The target is a competence protein from Weissella, possibly a single domain of it.

Target sequence: MCYFILHQTQATKQYGSSWVTDQNGHTIYFLRGQLSQYYYQLQIHDAKNMFLAEIKQLNTGIIPRFKIQSGERQLGSFGLALPMHEVIYIKRLNWVVFAHPKQRAYYIFKGRQVLLHSSLNQHQQLEINITQSKQQALLILIIAFLDRYQQTMMPLTLTQKLQLNYQQLALNPTFNPQFKSKHPVSSITFKSGEYHL

Starting nanobody, numbered sequentially: QVQLQESGGGLVQPGGSLRLSCAASGRIFSGDHMSWFRQAPGKEREFVATARWSDGSAFYADSVQGRFTVSRDNAKNTVYLQMNSLKPEDTAVYYCAITRWGLDGYLLSYWGQGTQVTVSS

This is the structural model for those sequences.
């Protein structure tokens, strides 16, 4: 059982960077991403700032789809289907995510096996428990992405989502998605040491 | 607190249909999800489908989308898996599960013992 904390500043909560520490407080991963001009994206990097994997949005519709990849190698994919967005199937990996957006709690299963459990601690940080170290960066990437997405996009009603898409189309017949807050599009890189449990 | 009993498995020819049932003894909460998993010989258990108990909304694995339908009957505390256009690769033991969120962010799960489905020409 490997224990991690996902850290995020308020300024980067929706559009910024975050980092992951192990049980000894050593930074082991950096997460960099944004809701860019067109698409949600999140990348995970190791403590030496080496790119490991990313989730990228594939389409701009109301029912978005995402792929999980490392460079050109596709590792999996998923969609956020209406009306059920609290259960997510990760294609190719055959993982199932159960999410509770209000509690900000998450489980990832492979068959009957629990791979990951995450929930909020007393300090409102996501605690992450992984039952085996294999693919831990990928597991962390998935829940970090879903938690960010569920806090920013899942509260929107169907009407609000349609209005967002309409505004994008109406403002730019050639498509321009920039409608809202000017969060800095930035990556915060932390140089820190240990990265292994 | 919840016990599950699957039934309706059996031997069927390719292209045929079966309906599995999963009867729950005990209380099912509106926030529960009822899921089907399957395990073929020599393979890991894999997700098949899930349904939200409160409204019956359903989600399916790609391999069964369009062929399988999950439904539930609140009065009977029962979930069903209608399996149509069955293929030999659908041969597996099918398991029913209930998942329930606790107040502390833990997920509880309850599993049935499984029912065998064999699709053979």
């Amino acid at each position: 059982m490997c224990y991690f904390i996902l850290h995020q500043t308020q300024a980067t909560k929706q559009y910024g960077s975050s980092w992951v520490t192990d049980q000894n407080g050593h930074t082991i991963y950096f997460l960099r991403g944004q809701l860019s001009q067109y698409y949600y994206q999140l990348q995970i990097h190791d403590a030496k700032n080496m790119f490991l994997a990313e989730i990228k949005q594939l389409n701009t519709g109301i029912i978005p789809r995402f792929k999980i990849q490392s460079g050109e190698r596709q590792l999996g994919s998923f969609g956020l289907a209406l009306p059920m967005h609290e259960v997510i199937y990760i294609k190719r990996l055959n993982w199932v995510v159960f999410a509770h957006p209000k509690q900000r709690a998450y489980y990832i299963f492979k068959g009957r096996q629990v791979l990951l459990h995450s929930s909020l601690n007393q300090h409102q940080q996501l605690e992450i428990n992984i039952t085996q170290s294999k693919q831990q960066a990928l597991l962390i990437l998935i829940i970090a992405f879903l938690d960010r997405y569920q806090q920013t996009m899942m509260p929107l009603t169907l009407t609000q989502k349609l209005q967002l898409n309409y505004q994008q189309l109406a403002l730019n017949p050639t498509f321009n998605p920039q409608f809202k807050s000017k969060h800095p599009v930035s990556s915060i890189t932390f140089k820190s040491g240990e990265y292994h449990l | 607190q919840v016990q599950l009993q699957e039934s309706g498995g059996g031997l069927v020819q390719p292209g045929g249909s079966l309906r599995l049932s999963c009867a729950a003894s005990g209380r099912i909460f509106s926030g529960d999800h009822m899921s089907w998993f399957r395990q073929a010989p020599g393979k890991e258990r894999e997700f098949v489908a899930t349904a939200r108990w409160s409204d019956g909304s359903a989600f399916y694995a790609d391999s069964v989308q369009g062929r399988f339908t999950v439904s539930r009957d609140n009065a009977k505390n029962t979930v069903y898996l209608q399996m149509n256009s069955l293929k030999p690769e659908d041969t597996a033991v099918y398991y029913c599960a209930i998942t329930r969120w606790g107040l502390d962010g833990y997920l509880l799960s309850y599993w049935g013992q499984g029912t065998q489905v064999t699709v053979s020409s």

All structures and outcomes here were predicted by computation, and none was measured.

The first variant put tyrosine in place of the binder's His33 in CDR1 and leucine in place of Ala51 in CDR2. His33 had lain against the target's Met84, Glu86 and Val87, hydrogen-bonding to Glu86, while Ala51 only grazed Met84. The pair was predicted to be beneficial and was kept. Tyr33 retained the hydrogen bond and traded Met84 for Phe98, whereas Leu51 stayed marginal. The longer ring may have helped, though neither mutation was tested alone.

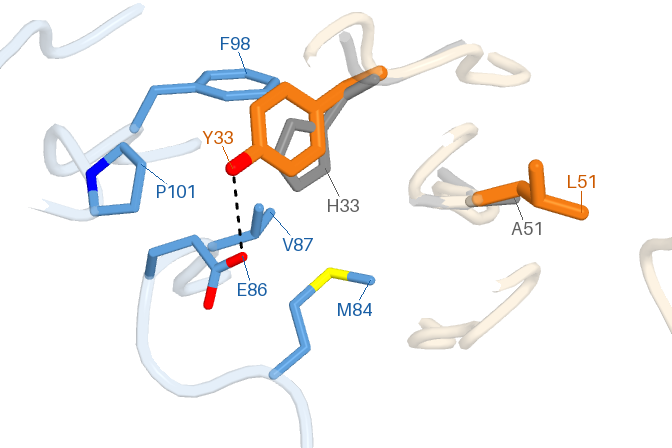
Tyr33 and Leu51 near target Met84, Glu86, Val87 and Phe98, with old side chains gray, new ones orange and target residues blue. These views use one predicted model apiece and draw its polar contacts as dashes; a bond that most other predictions lack is treated as absent in the text.

Next came methionine in place of Tyr33, removing the ring that met the target's Glu86, Val87 and Phe98. This was predicted to be harmful. The pose shifted and Met33 touched only Met84 and Glu86, suggesting that a flexible chain covered this patch less well than a ring.

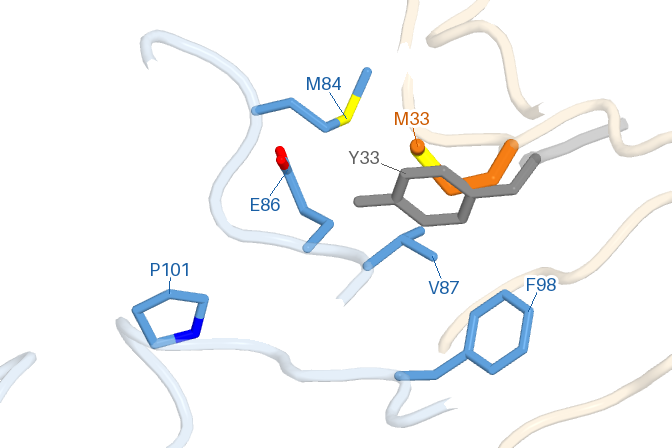
Methionine at binder position 33, with target Met84, Glu86, Val87 and Phe98.

In CDR2, tyrosine in place of Ser57 was combined with aspartate in place of Phe59. The serine had brushed the target's Pro83 and Met84, and the phenylalanine had rested on Ala81 and Tyr89. The variant came out far behind in the prediction. Tyr57 reached Ala81 and Asp59 formed a salt bridge with Lys91, but the binder moved and Tyr33 lost Phe98. The new ion pair probably could not repay the lost hydrophobic packing.

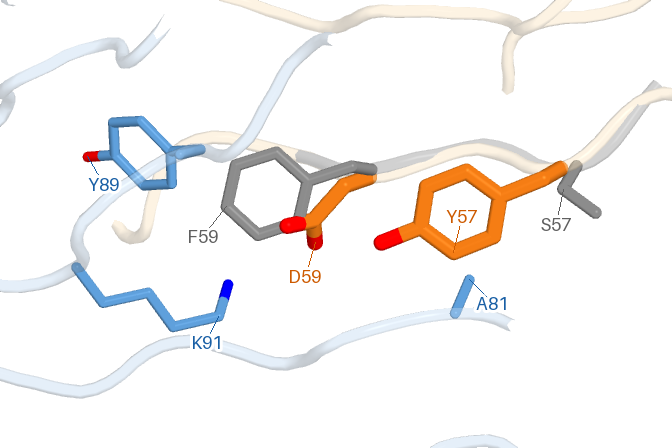
Tyr57 and Asp59 with target Ala81, Tyr89 and Lys91, the old binder laid onto the new pose.

Alanine in place of Tyr33, the ring over target Val87 and Phe98, was tried with methionine in place of Phe59, the neighbor of Ala81 and Tyr89. Together they were predicted to be deleterious. Met59 found Val87 and Ile88, but Ala33 made no stable contact, so the missing ring was a plausible cause.

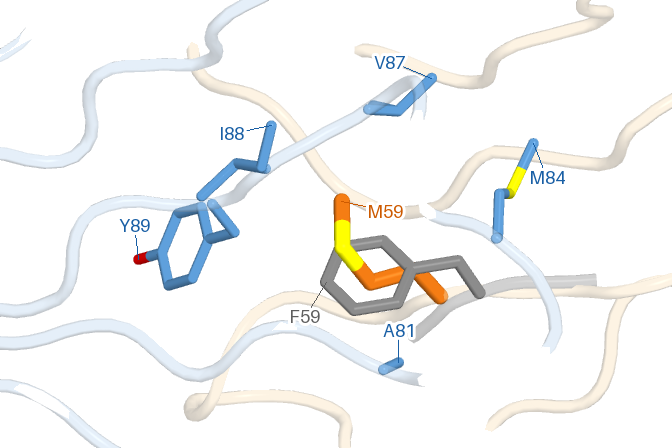
Methionine at binder position 59, with target Ala81, Met84, Val87, Ile88 and Tyr89.

Another variant had tryptophan in place of Tyr33, the hydrogen-bond partner of target Glu86, and phenylalanine in place of Leu51, which skimmed Met84. The predicted effect was severely damaging. Trp33 still covered Glu86, Val87 and Phe98, without the hydrogen bond, while Phe51 had no consistent partner and the binder's Phe37 and Phe59 lost contacts. Either bulky replacement may have strained the fit.

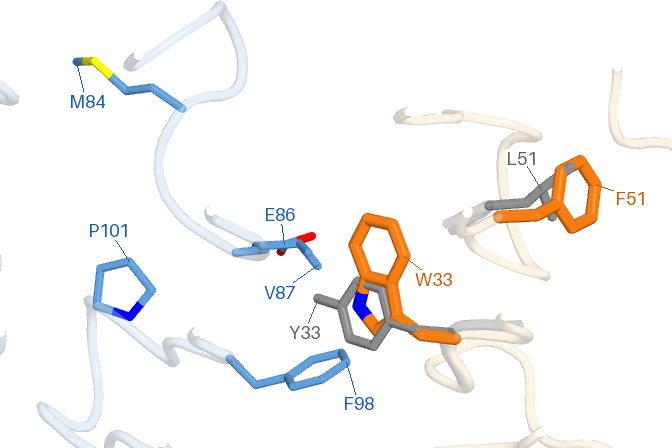
Trp33 and Phe51, with target Met84, Glu86, Val87 and Phe98.

Valine in place of Thr50 came with histidine in place of Trp101 in CDR3. Thr50 had packed against the target's Met84 and Val87, and Trp101 had spread across Phe98, Ala99, His100, Ala105, Tyr106 and Tyr107. This was predicted to be very harmful. Val50 hardly reached the threonine's partners and His101 kept only His100. The smaller ring likely left much of the tryptophan's site empty.

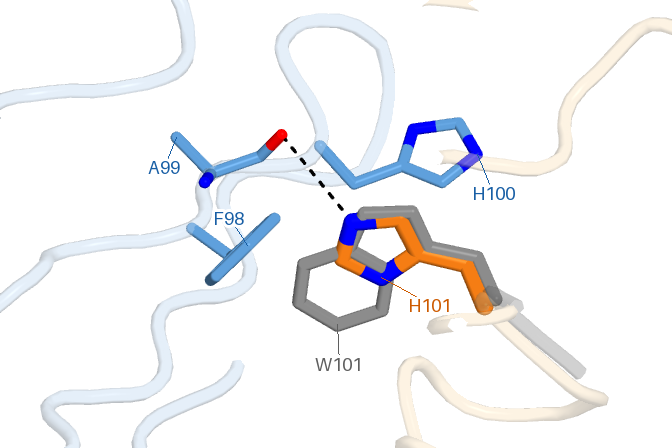
His101 with target Phe98, Ala99 and His100, the old binder laid onto the new pose.

Leucine in place of Ser57, at the edge of target Pro83 and Met84, was paired with histidine in place of Phe59, which lay on Ala81 and Tyr89. The combination was predicted to be neutral and was not kept. Leu57 settled against Pro83 and Met84 while His59 made only glancing contacts, so a gain and a loss may have cancelled.

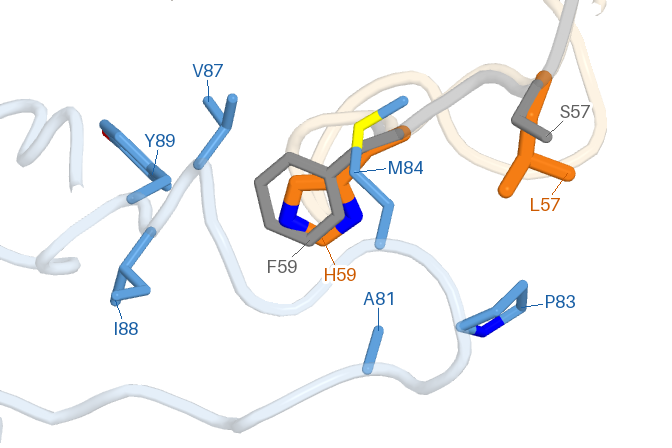
Leu57 and His59, with target Ala81, Pro83, Met84, Val87, Ile88 and Tyr89.

CDR3 then received phenylalanine in place of Thr99, which had touched the target's Phe98. The mutation was predicted to be advantageous and joined the best design so far. Phe99 contacted both Phe98 and Phe109, and the binder's Tyr33 now reached Met84 too. A large nonpolar ring presumably suited these aromatic strand residues better than a short polar side chain.

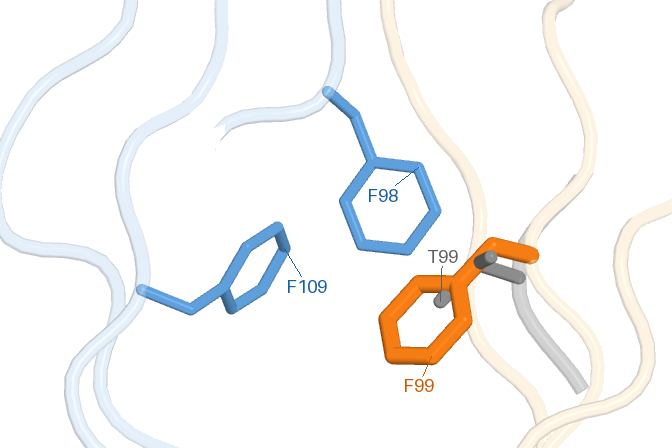
Phenylalanine at binder position 99, with target Phe98 and Phe109.

Phenylalanine in place of Tyr33 removed the hydroxyl from a residue that hydrogen-bonded to target Glu86 and also touched Met84, Val87 and Phe98. The change was predicted to be harmless, though tyrosine stayed. Phe33 preserved the packing without the hydrogen bond, implying that the ring mattered more than its hydroxyl.

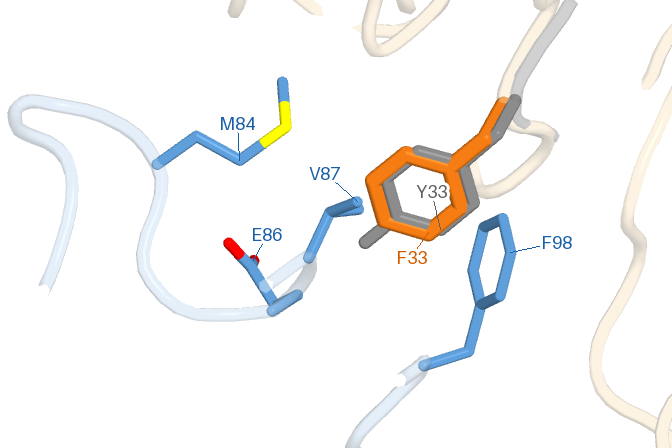
Phenylalanine at binder position 33, with target Met84, Glu86, Val87 and Phe98.

Aspartate in place of the binder's Tyr106 altered a CDR3 residue that leaned on target His117. It was predicted to be tolerated, and was not adopted. Asp106 merely brushed the target's Tyr107, so the packing against His117 apparently contributed little.

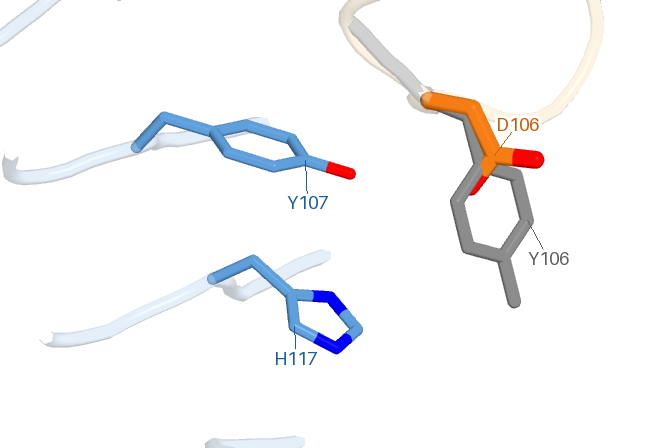
Aspartate at binder position 106, with target Tyr107 and His117.

Leucine in place of Tyr33, over the target's Met84, Glu86, Val87 and Phe98, was combined with tyrosine in place of Leu107. That CDR3 leucine had nestled against target Phe98, Tyr107 and Phe109, with a backbone hydrogen bond to Tyr107. The variant fell far behind in the prediction. No reliable binding pose emerged, leaving no contacts to show which mutation was responsible.

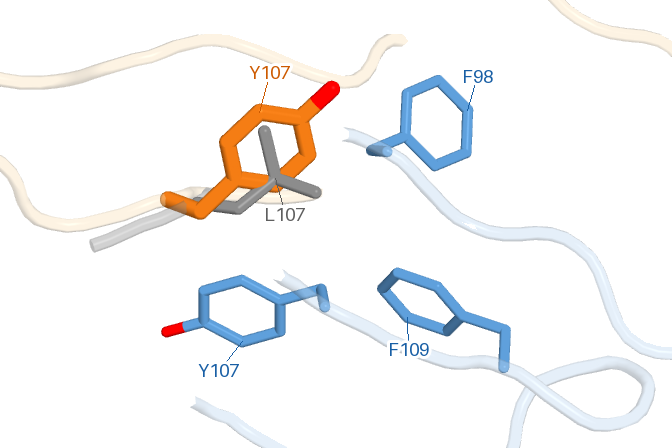
Tyrosine at binder position 107 with target Phe98, Tyr107 and Phe109, the variant laid onto the earlier design's pose.

Proline in place of Tyr33, again removing the aromatic ring from that patch, came with alanine in place of Gly105, whose backbone hydrogen-bonded to target Gln103 and His117. The pair was predicted to be strongly deleterious. In a shifted pose, Pro33 kept Val87 and Phe98, Ala105 bonded only to His117, and the binder's Phe59 left Ala81 and Tyr89. Both mutations restrict the backbone, and either may have reshaped its loop.

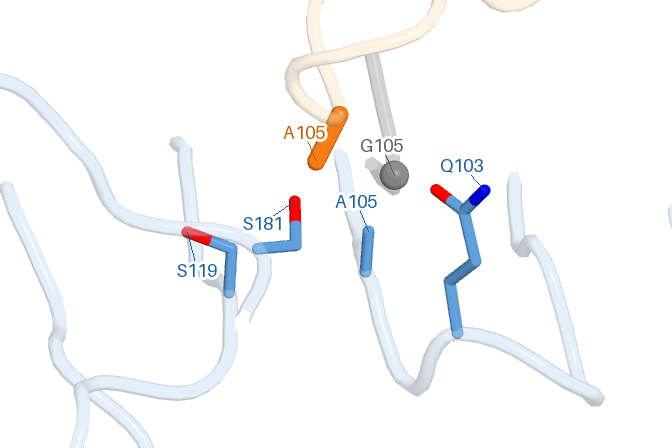
Ala105 with target Gln103, Ala105, Ser119 and Ser181, the old binder laid onto the new pose.

Leucine in place of Phe99 changed the side chain spanning target Phe98 and Phe109. This came out behind in the prediction. Like the original threonine, Leu99 reached Phe98 but not Phe109, suggesting that hydrophobicity was insufficient without the ring's reach.

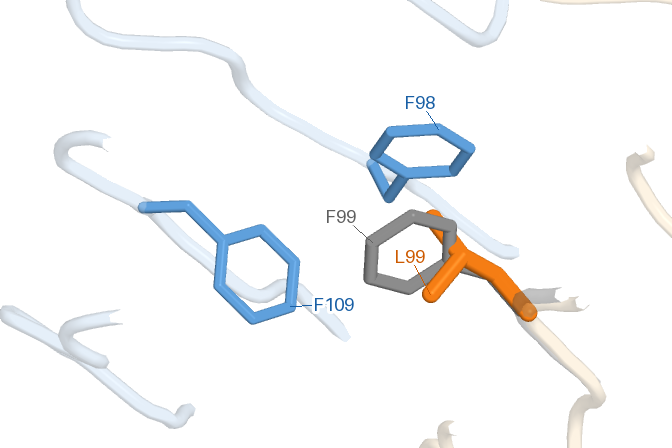
Leucine at binder position 99, with target Phe98 and Phe109.

Arginine in place of Trp101 exchanged the indole lying across the target's Phe98 to His100 and Ala105 to Tyr107. The mutation was predicted to be highly damaging. The complex could no longer be modelled with confidence, probably because a flexible, charged chain could not replace a broad ring on this largely nonpolar surface.

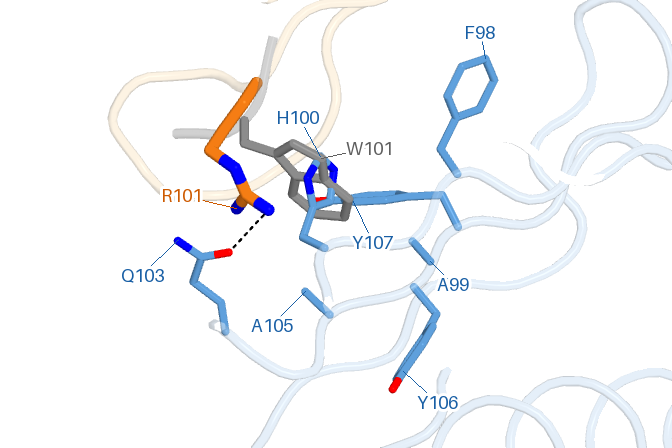
Arginine at binder position 101, with target Phe98, Ala99, His100, Gln103, Ala105, Tyr106 and Tyr107.

Leucine in place of Phe59, which by now touched target Ala81, Val87 and Tyr89, was tried with arginine in place of Leu108, a CDR3 residue without a stable target partner. The pair was predicted to be helpful, and both entered the best design so far. Leu59 lay along Val87, Ile88 and Tyr89, while the binder's Arg52 gained Met84 and Ser57 gained Pro83. The smaller side chain may have let CDR2 sit closer. Arg108 made no lasting contact, but an indirect contribution could not be excluded.

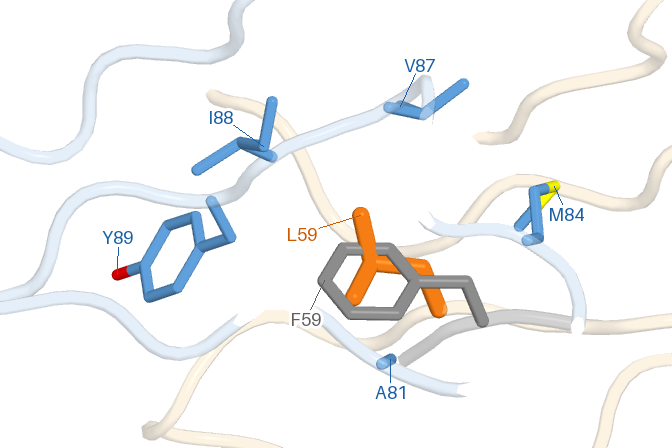
Leucine at binder position 59, with target Ala81, Met84, Val87, Ile88 and Tyr89.

Tyrosine in place of Gly102, whose backbone bonded to target Gln103, was paired with arginine in place of the binder's Tyr106, beside His117. The predicted effect was neutral, and neither was retained. Tyr102 only grazed Gln103, and Arg106 only grazed the target's Tyr107 and His117, so both positions seemed peripheral.

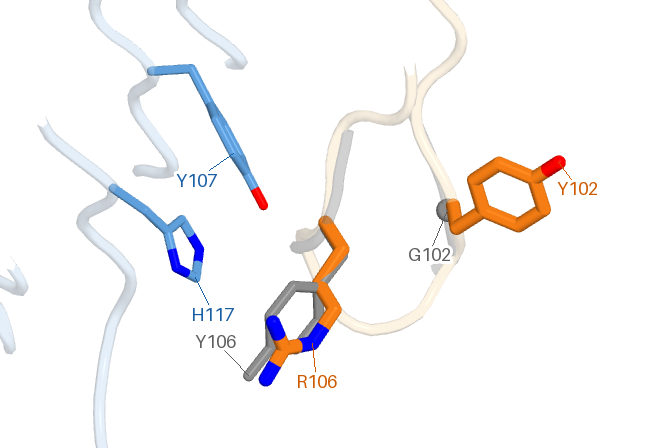
Tyr102 and Arg106, with target Tyr107 and His117.

Aspartate in place of Ser35, a CDR1 residue just reaching target Phe98, came with glutamine in place of Gly102, the backbone partner of Gln103. This was predicted to be very harmful. The binder adopted a different pose, with Asp35 forming a salt bridge to target Arg32 and a hydrogen bond to Asn49, and Gln102 holding no steady contact. Since position 102 had accepted tyrosine, a charge beside Phe98 was the likelier cause, though it was not isolated.

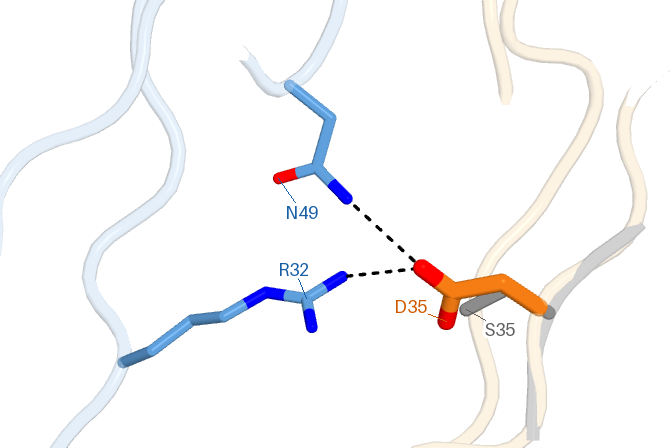
Asp35 with target Arg32 and Asn49, the old binder laid onto the new pose.

The best design overall carried Tyr33, Leu51, Leu59, Phe99 and Arg108. It came out far ahead of the start in the prediction, with a confidently modelled interface.

Final sequence: QVQLQESGGGLVQPGGSLRLSCAASGRIFSGDYMSWFRQAPGKEREFVATLRWSDGSALYADSVQGRFTVSRDNAKNTVYLQMNSLKPEDTAVYYCAIFRWGLDGYLRSYWGQGTQVTVSS

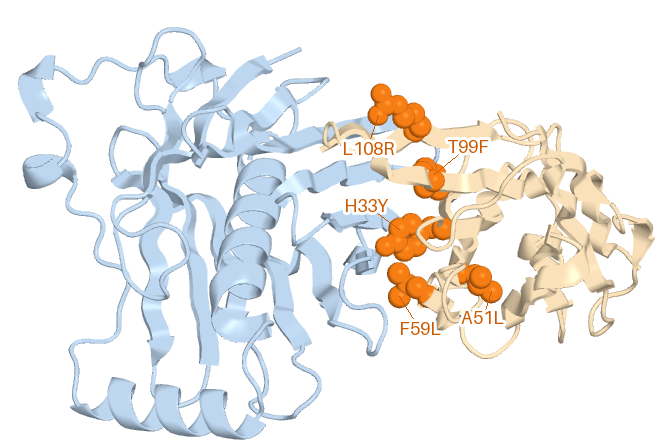
The final complex, with the target pale blue, the binder pale orange and side chains that differ from the start as orange spheres.

On this target, the predictions favor hydrophobic coverage of the strands around Phe98. That meant tryptophan at binder position 101, phenylalanine at 99 to reach target Phe109, and tyrosine or phenylalanine at 33 over Met84, Glu86, Val87 and Phe98. Leucine fitted at 59, along target Val87 to Tyr89, and at 107, although its replacement there was never tested alone. Salt bridges from binder Arg52 to Glu86 and from Asp62 to Lys91 flanked this core, while binder position 106 accepted either charge.

The predictions argue against replacing Trp101 or losing the aromatic rings at 33 and 99. With less certainty, because the mutations came in pairs, they also disfavor tryptophan at 33 and aspartate at 35 or 59, where new salt bridges came with a displaced binder.